Engineer: The target is a head-closure protein from unclassified Caudoviricetes: MTCNTNQNIGLEWVAGDTEHFVINRLDPDRVPIDMTGMTATMSLRRKVTDQDAAITMTGEITISEGKIDFTASSTQTRSLAAGRRVAKYVYDCQISDGINVTTLVGGTVTVSLDVTR

The starting nanobody, numbered sequentially along its chain, is: EVQLVESGGGTVQPGGSLRLSCEVSGTGFEIEMMGWDRQAPGKQRELVATITSSGRISYADSVKGRFAISRDKDKNTVYLEMNNLKPEDTAVYYCDVNYWDYELEDVPESWGQGTQVTVSS

The two are predicted to dock like this:
């Protein structure tokens, strides 16, 4: 049985940078869990109760490695700052086979401006 | 809501050094970012240096190599060590804090009253 933990992982992103978040799905013997035909999404919201996500990203799945790579573009990270020096979001990452949806991980993303910009 | 207490300003000769400090107090908050802004007479306020809760530091180009920002996590205090001071560094320096407010569930910003730094011969 593969264990998907509901970890709370805090991420720090810089507005205007391209940011990556990578999830590895391996069984206890370190063999990749088969994600063939699945779709992975990562959604950021100001509050968990918000109807609309601020951004949603589709993960790039590398089946042979059991890897999901979420990328936030520089335009997306810049927009997440929303004209503020610091903005904070809640996120979750989900995987779906079209019928069942599983939450892999969640937490917060803190987006901040860099002085050098 | 938080309160900020700044100290350490003063008058020095060119090439001199000063150390600013700012202590943040209050309840129901956690620091996300601390930093320093400055405003010279007749100019707009500019960001000088920042430090995030994880320790990521950033400086304005005009102060790189001369200023050093640091923090004491246990006291919610941020410091700015200013070395090799120049007349163009003369300004009111403001402590600037972004913090998570558990009641608001948002990241408001608070600024101190400012402390004068004067560099003159």
């Amino acid at each position: 049985m593969t264990c998907n933990t509901n970890q709370n992982i805090g991420l720090e992103w810089v507005a205007g940078d391209t940011e990556h978040f990578v999830i590895n799905r391996l069984d206890p013997d370190r063999v990749p869990i088969d994600m063939t035909g699945m779709t992975a999404t990562m959604s950021l919201r100001r509050k968990v109760t918000d109807q609309d996500a601020a951004i949603t990203m589709t993960g790039e799945i590398t089946i042979s490695e059991g890897k999901i790579d979420f990328t936030a573009s520089s335009t997306q990270t810049r927009s997440l700052a929303a004209g503020r020096r610091v903005a904070k979001y809640v996120y979750d990452c989900q995987i779906s086979d079209g019928i069942n949806v599983t939450t892999l991980v969640g937490g917060t993303v803190t987006v901040s401006l860099d002085v050098t910009r | 809501e938080v309160q900020l207490v700044e100290s350490g300003g003063g008058t020095v000769q060119p090439g001199g050094s000063l150390r600013l400090s700012c202590e943040v107090s209050g309840t129901g908050f956690e620091i996300e970012m601390m930093g320093w802004d400055r405003q010279a007479p007749g100019k707009q306020r500019e960001l000088v240096a920042t430090i995030t809760s994880s320790g990521r530091i950033s400086y304005a180009d005009s102060v790189k190599g001369r200023f050093a920002i640091s923090r004491d996590k246990d006291k919610n205090t941020v410091y700015l060590e200013m070395n090799n001071l120049k007349p163009e560094d003369t300004a009111v320096y403001y402590c600037d804090v972004n913090y998570w407010d558990y009641e608001l569930e948002d990241v408001p910003e608070s600024w101190g009253q400012g402390t004068q730094v004067t560099v003159s011969s």

Analyst: All structures and outcomes here are computed predictions, not measurements.

Engineer: Is binding preserved with Glu32Thr and Ser58Asn in the nanobody?

Analyst: No, predicted binding falls sharply. Glu32 in CDR1 normally forms a salt bridge with the target's Lys88, while Ser58 in CDR2 hydrogen-bonds to its Asp114 and Val115 backbone. Threonine cannot supply that charge, but the mutant has no reliable placement, and either replacement could be responsible.

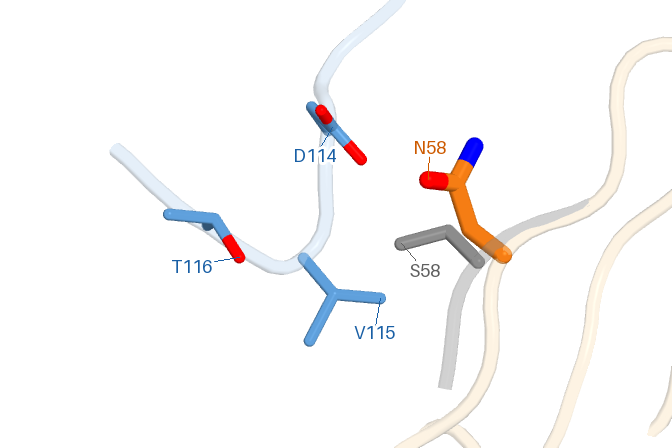
Ser58Asn near the target's Asp114, Val115 and Thr116, with the old side chain gray, the new one orange and target residues blue. Throughout, dashed lines are the polar contacts of just the one model drawn; some don't hold up in repeat predictions, and the text doesn't count them.

Engineer: Does Ser58His alone weaken or strengthen binding?

Analyst: Neither; predicted binding is about steady. Histidine loses serine's hydrogen bonds and only grazes the target's Asp114 and Thr116, while the binder's Thr50 and Arg56 lose some packing. The contacts don't explain why this costs so little. Ser58 stays.

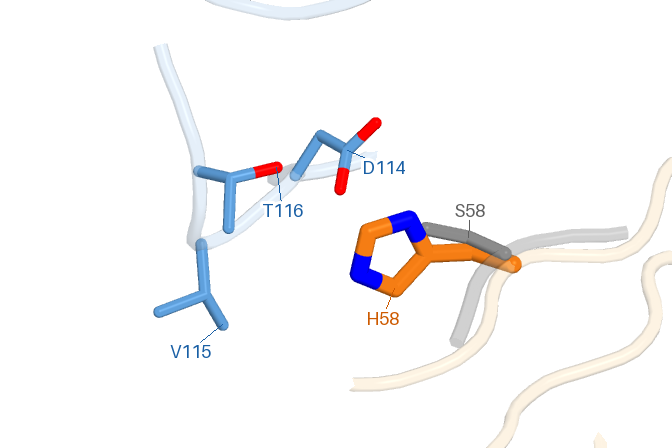
Ser58His beside the target's Asp114, Val115 and Thr116.

Engineer: Should I worry that Thr50Ser with Val97Asn might wreck binding?

Analyst: Yes, it is predicted to worsen greatly, with no dependable docking. Thr50 in CDR2 rests against the target's Val115, and serine has one methyl group less to offer. Val97 in CDR3 has no lasting target contact, though a polar replacement might disturb the nanobody's fold.

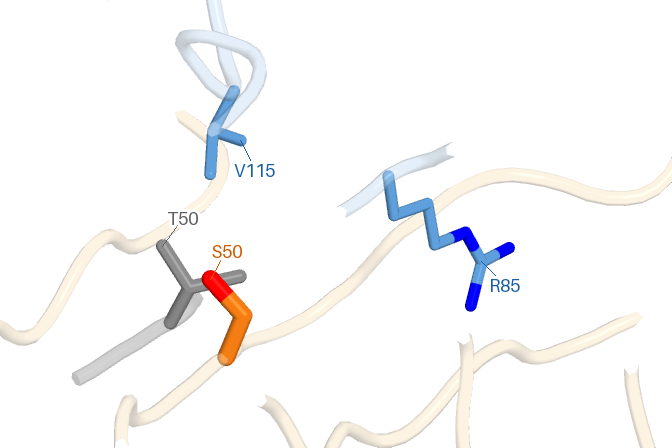
Thr50Ser with the target's Arg85 and Val115.

Engineer: How does Asn98Asp alter the interaction?

Analyst: It leaves the modelled interaction essentially unaltered. This CDR3 position still touches the target's Val86 and adds packing and a salt bridge with its Arg85. The binder's Asp37 and Asp96 already pair with that arginine, so another acid may add little. Asn98 remains.

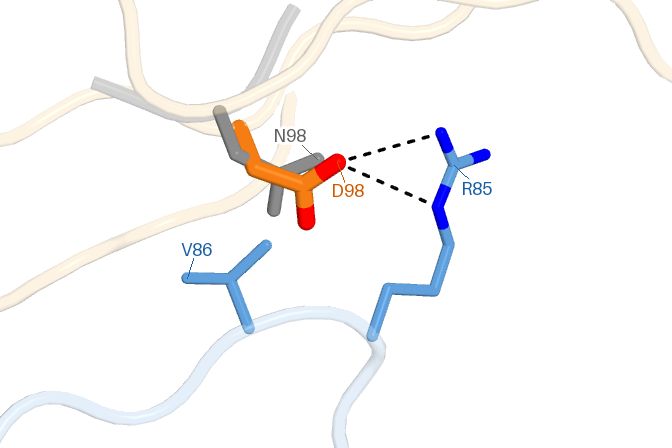
Asn98Asp beside the target's Arg85 and Val86.

Engineer: How does the Met33Glu, Pro108Tyr mutant bind compared with the parent sequence, our best so far?

Analyst: More weakly, by prediction, and its placement is uncertain. Met33 in CDR1 lies against the target's Arg85 and Val86, where a charged side chain may pack less comfortably. Pro108 in CDR3 only brushes the target's Arg84. Their effects can't be separated.

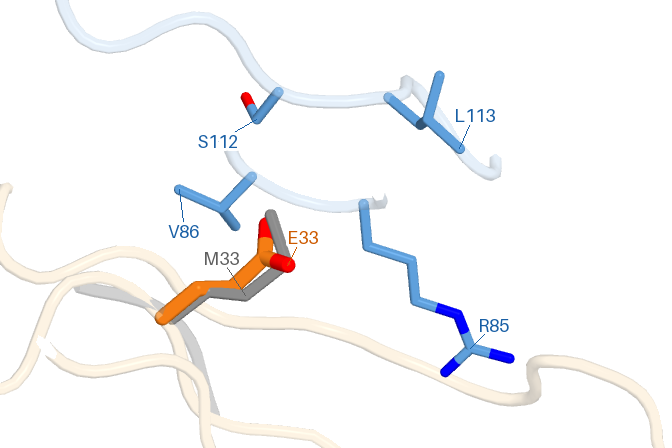
Met33Glu with the target's Arg85, Val86, Ser112 and Leu113.

Engineer: Does binding survive Met33Arg with Tyr102Leu?

Analyst: It is predicted to drop heavily, and no convincing complex emerges. Arginine would put a positive charge beside the target's Arg85, where methionine is neutral. Tyr102 in CDR3 has no persistent target contact, but could matter to the loop's shape.

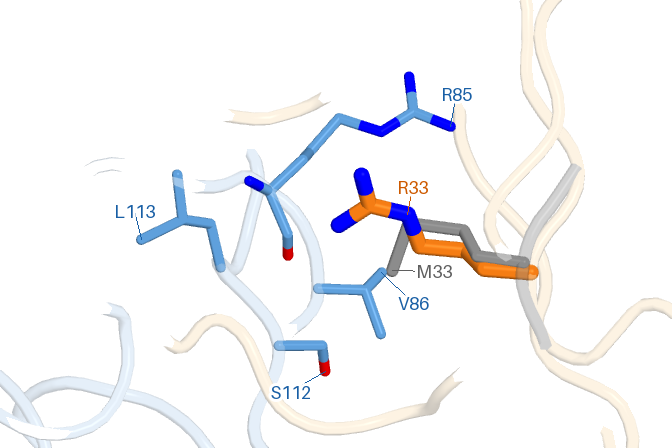
Met33Arg, overlaid on the parent's pose, with the target's Arg85, Val86, Ser112 and Leu113.

Engineer: Do Asp106Pro and Val107Pro strengthen or weaken binding?

Analyst: They weaken predicted binding severely, leaving no trustworthy pose. In CDR3, Asp106 forms salt bridges with the target's Arg46 and Arg84. Val107 hydrogen-bonds to Arg84 through its backbone and packs against the target's Val86 and Lys88. Two prolines remove the charge and restrict the backbone, and either change could hurt.

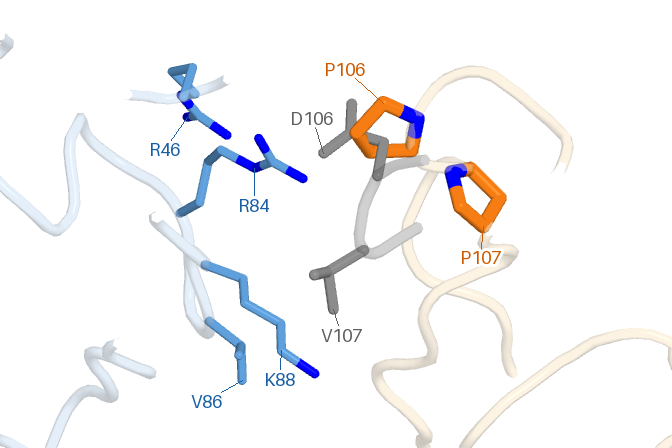
Asp106Pro and Val107Pro, overlaid on the parent's pose, with the target's Arg46, Arg84, Val86 and Lys88.

Engineer: Is Met33Arg with Asn98Ser cause for concern?

Analyst: Yes, binding is expected to worsen. Arg33 keeps methionine's contacts, reaches the target's Leu113, and hydrogen-bonds to the backbone there and at Arg85. Ser98 still touches the target's Val86. Burying a positive charge may outweigh the new bonds, though serine could contribute. The starting sequence remains the parent.

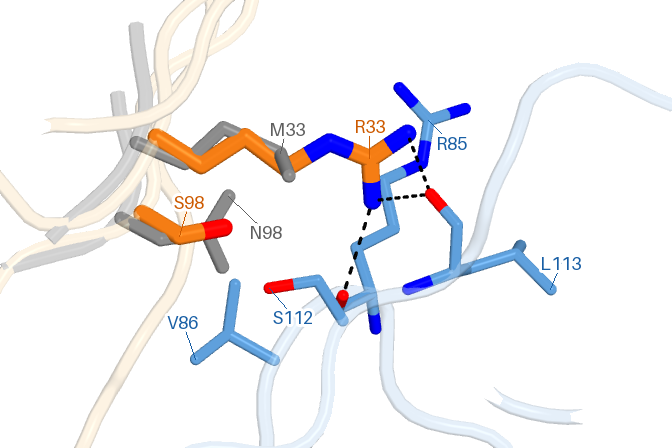
Met33Arg and Asn98Ser with the target's Arg85, Val86, Ser112 and Leu113.

Engineer: What do Ser54Phe and Ile57Thr do to the interaction?

Analyst: They enhance it in the prediction, and this mutant becomes the parent sequence. In CDR2, Ser54's hydrogen bond to the target's Glu12 gives way to a ring lying along its Gly10, Leu11 and Glu12. That glutamate gains a hydrogen bond from the binder's Thr52 and a salt bridge with Arg56. Position 57 has no regular target contact either way, so phenylalanine is the likelier cause, though it isn't isolated.

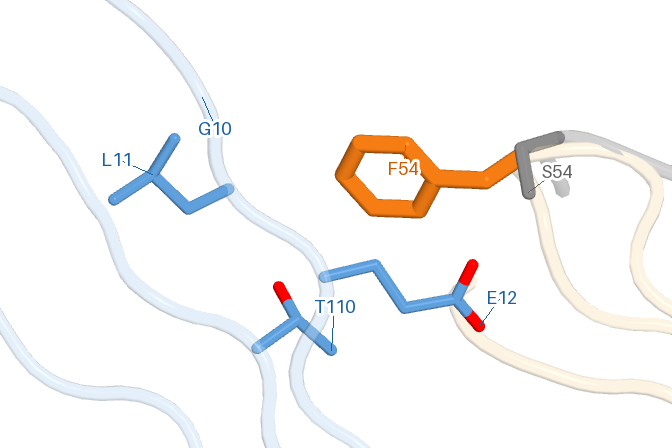
Ser54Phe with the target's Gly10, Leu11, Glu12 and Thr110.

Engineer: How does Thr52Val with Glu103Asp compare with that parent?

Analyst: It is predicted to bind far more weakly. Valine has threonine's shape and still touches the target's Glu12, but lacks the hydroxyl that bonds to it. Position 103 in CDR3 makes no steady contact with either acid. The lost hydrogen bond is the plausible cause, although both replacements come together.

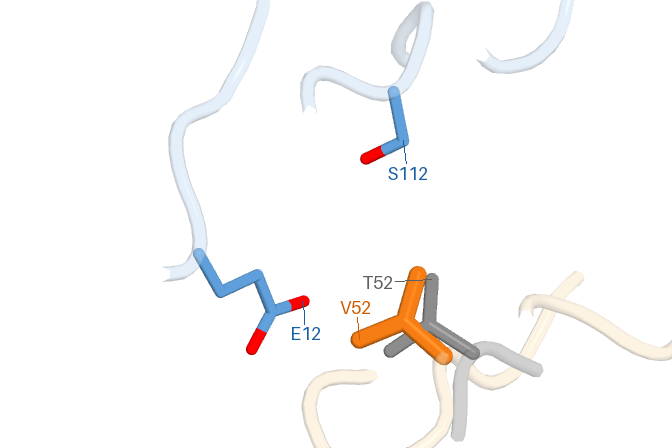
Thr52Val near the target's Glu12 and Ser112.

Engineer: Is binding maintained with Thr50Phe and Val107Gln?

Analyst: No, the computed binding is greatly reduced. Phe50 touches the target's Leu113 as well as Val115. Gln107 keeps the backbone bond to Arg84, trades Val86 packing for Ala87 and Lys88, and hydrogen-bonds to Arg46 and the Lys88 backbone, all on the target. However, the binder's Asp106 loses its salt bridge to Arg84, and Glu109 loses one to Arg85. Either larger side chain might be displacing those pairs.

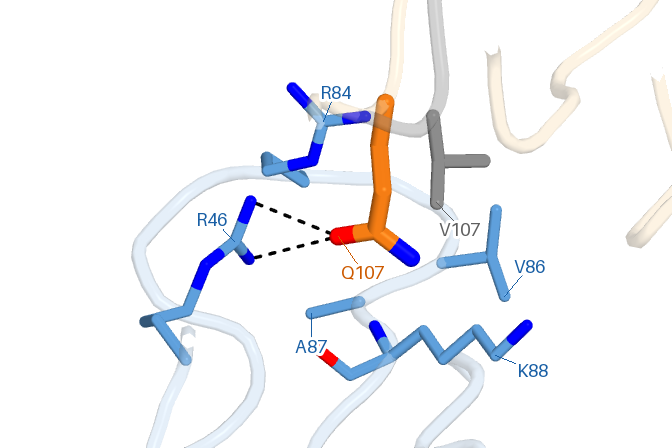
Val107Gln with the target's Arg46, Arg84, Val86, Ala87 and Lys88.

Engineer: Is binding weaker or stronger with Glu32Phe and Arg56Tyr?

Analyst: Much weaker, according to the prediction, with no settled binding position. The binder's Arg56 normally pairs with the target's Glu12, rests on Val14, and hydrogen-bonds to Ser112 and the Leu113 backbone. Neutral aromatics can reproduce neither its salt bridge nor the one from Glu32 to the target's Lys88, which may explain the loss.

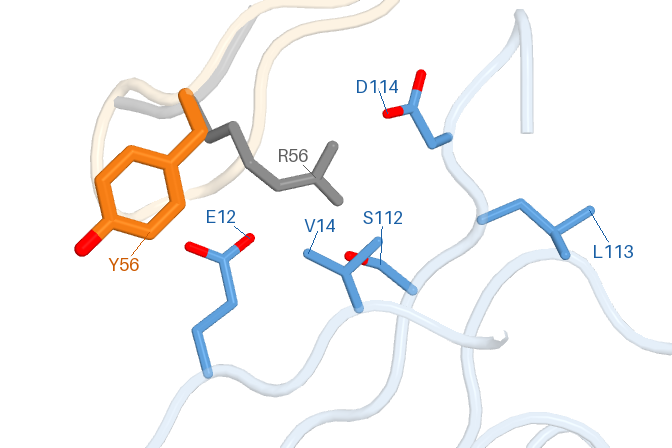
Arg56Tyr, overlaid on the parent's pose, with the target's Glu12, Val14, Ser112, Leu113 and Asp114.

Engineer: Could Leu104Tyr with Pro108Leu ruin binding?

Analyst: They should enhance it, by prediction, and both enter the parent sequence. Neither new CDR3 side chain touches the target consistently, and Pro108's faint contact with its Arg84 disappears. The binder's Glu32 gains packing against the target's Val86. The loop may settle differently, but the contacts don't really explain the gain.

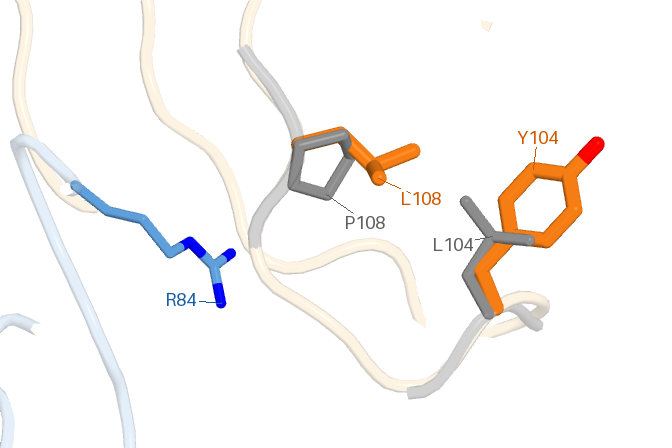
Pro108Leu and Leu104Tyr with the target's Arg84.

Engineer: How do Glu32Trp and Ser58Val change the interaction?

Analyst: The predicted interaction is greatly diminished, and the docking is unreliable. Tryptophan cannot form Glu32's salt bridge to the target's Lys88, and valine lacks Ser58's hydroxyl for bonding near its Asp114 and Val115. Since histidine is tolerated at 58, suspicion leans toward Glu32, though it never changes alone.

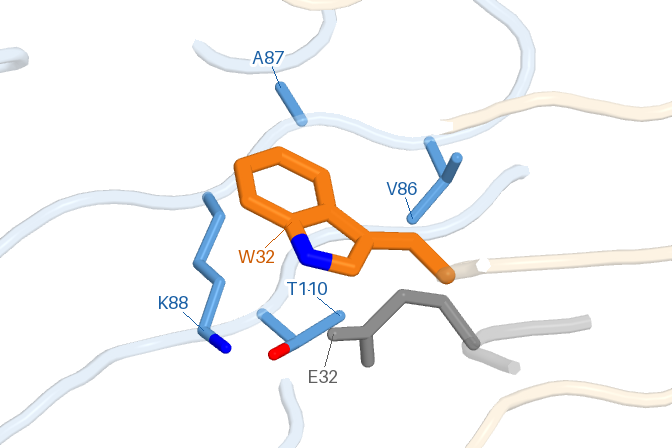
Glu32Trp with the target's Val86, Ala87, Lys88 and Thr110.

Engineer: How does the Thr50Ile mutant bind relative to the parent?

Analyst: More tightly in the model, so it is carried forward. Isoleucine keeps the contact with the target's Val115 and adds Leu113, apparently suiting this hydrophobic patch. Phenylalanine reaches both too, so its mutant's poor showing may reflect excess bulk or the accompanying Val107Gln.

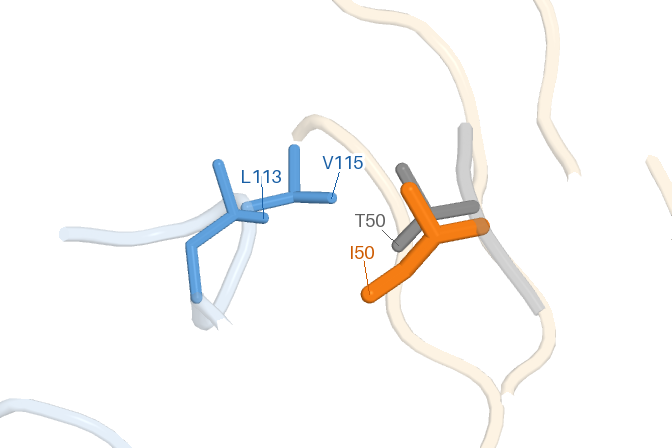
Thr50Ile against the target's Leu113 and Val115.

Engineer: Is binding preserved with Phe54Leu?

Analyst: No, predicted binding is reduced, so Phe54 stays. Leucine touches only the target's Glu12, losing Gly10 and Leu11. A broad, flat ring seems to cover this strand better than a branched side chain.

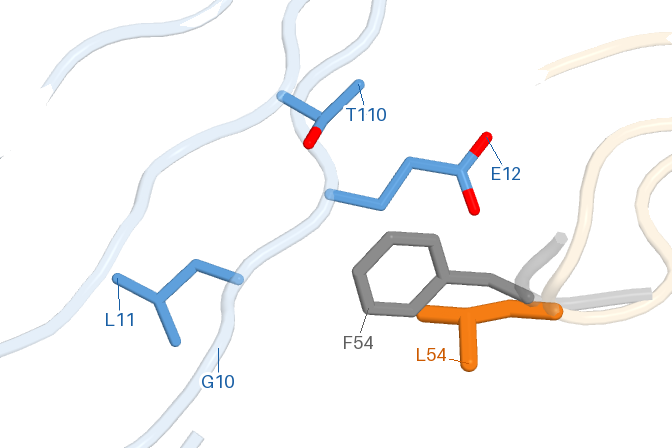
Phe54Leu with the target's Gly10, Leu11, Glu12 and Thr110.

Engineer: Which design is best overall?

Analyst: The one carrying Thr50Ile, Ser54Phe, Ile57Thr, Leu104Tyr and Pro108Leu. It is predicted to bind far better than the start, with a confidently modelled interface: EVQLVESGGGTVQPGGSLRLSCEVSGTGFEIEMMGWDRQAPGKQRELVAIITSFGRTSYADSVKGRFAISRDKDKNTVYLEMNNLKPEDTAVYYCDVNYWDYEYEDVLESWGQGTQVTVSS

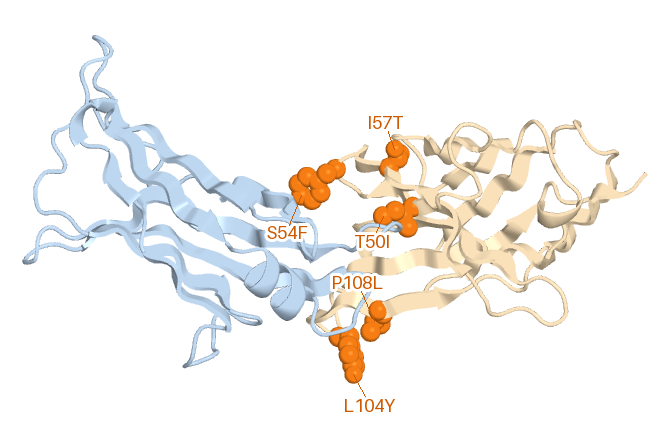
The final complex, with the target pale blue, the binder pale orange and side chains that differ from the start as orange spheres.

Engineer: What does this target want from a binder?

Analyst: The predictions favor acids facing its basic residues: the binder's Glu32 against Lys88, Asp106 against Arg46 and Arg84, and Asp37, Asp96 and Glu109 around Arg85. The target's Glu12 is best served by a hydroxyl at binder position 52 and arginine at 56.

For packing, they favor isoleucine at 50, beside the binder's Leu47, over the target's Leu113 and Val115, and phenylalanine at 54 along its Gly10 to Glu12. The binder's Met33 and Val107 cover the target's Val86, and Trp100 rests on its Lys88. Binder positions 58 and 98 tolerate histidine and aspartate respectively, without gain.

They disfavor leucine at 54 and, less certainly because these come from paired replacements, charge at 33, prolines at 106 and 107, and losing Glu32, Thr52 or Arg56. Extra contacts alone don't ensure better predicted binding, especially when existing salt bridges are lost.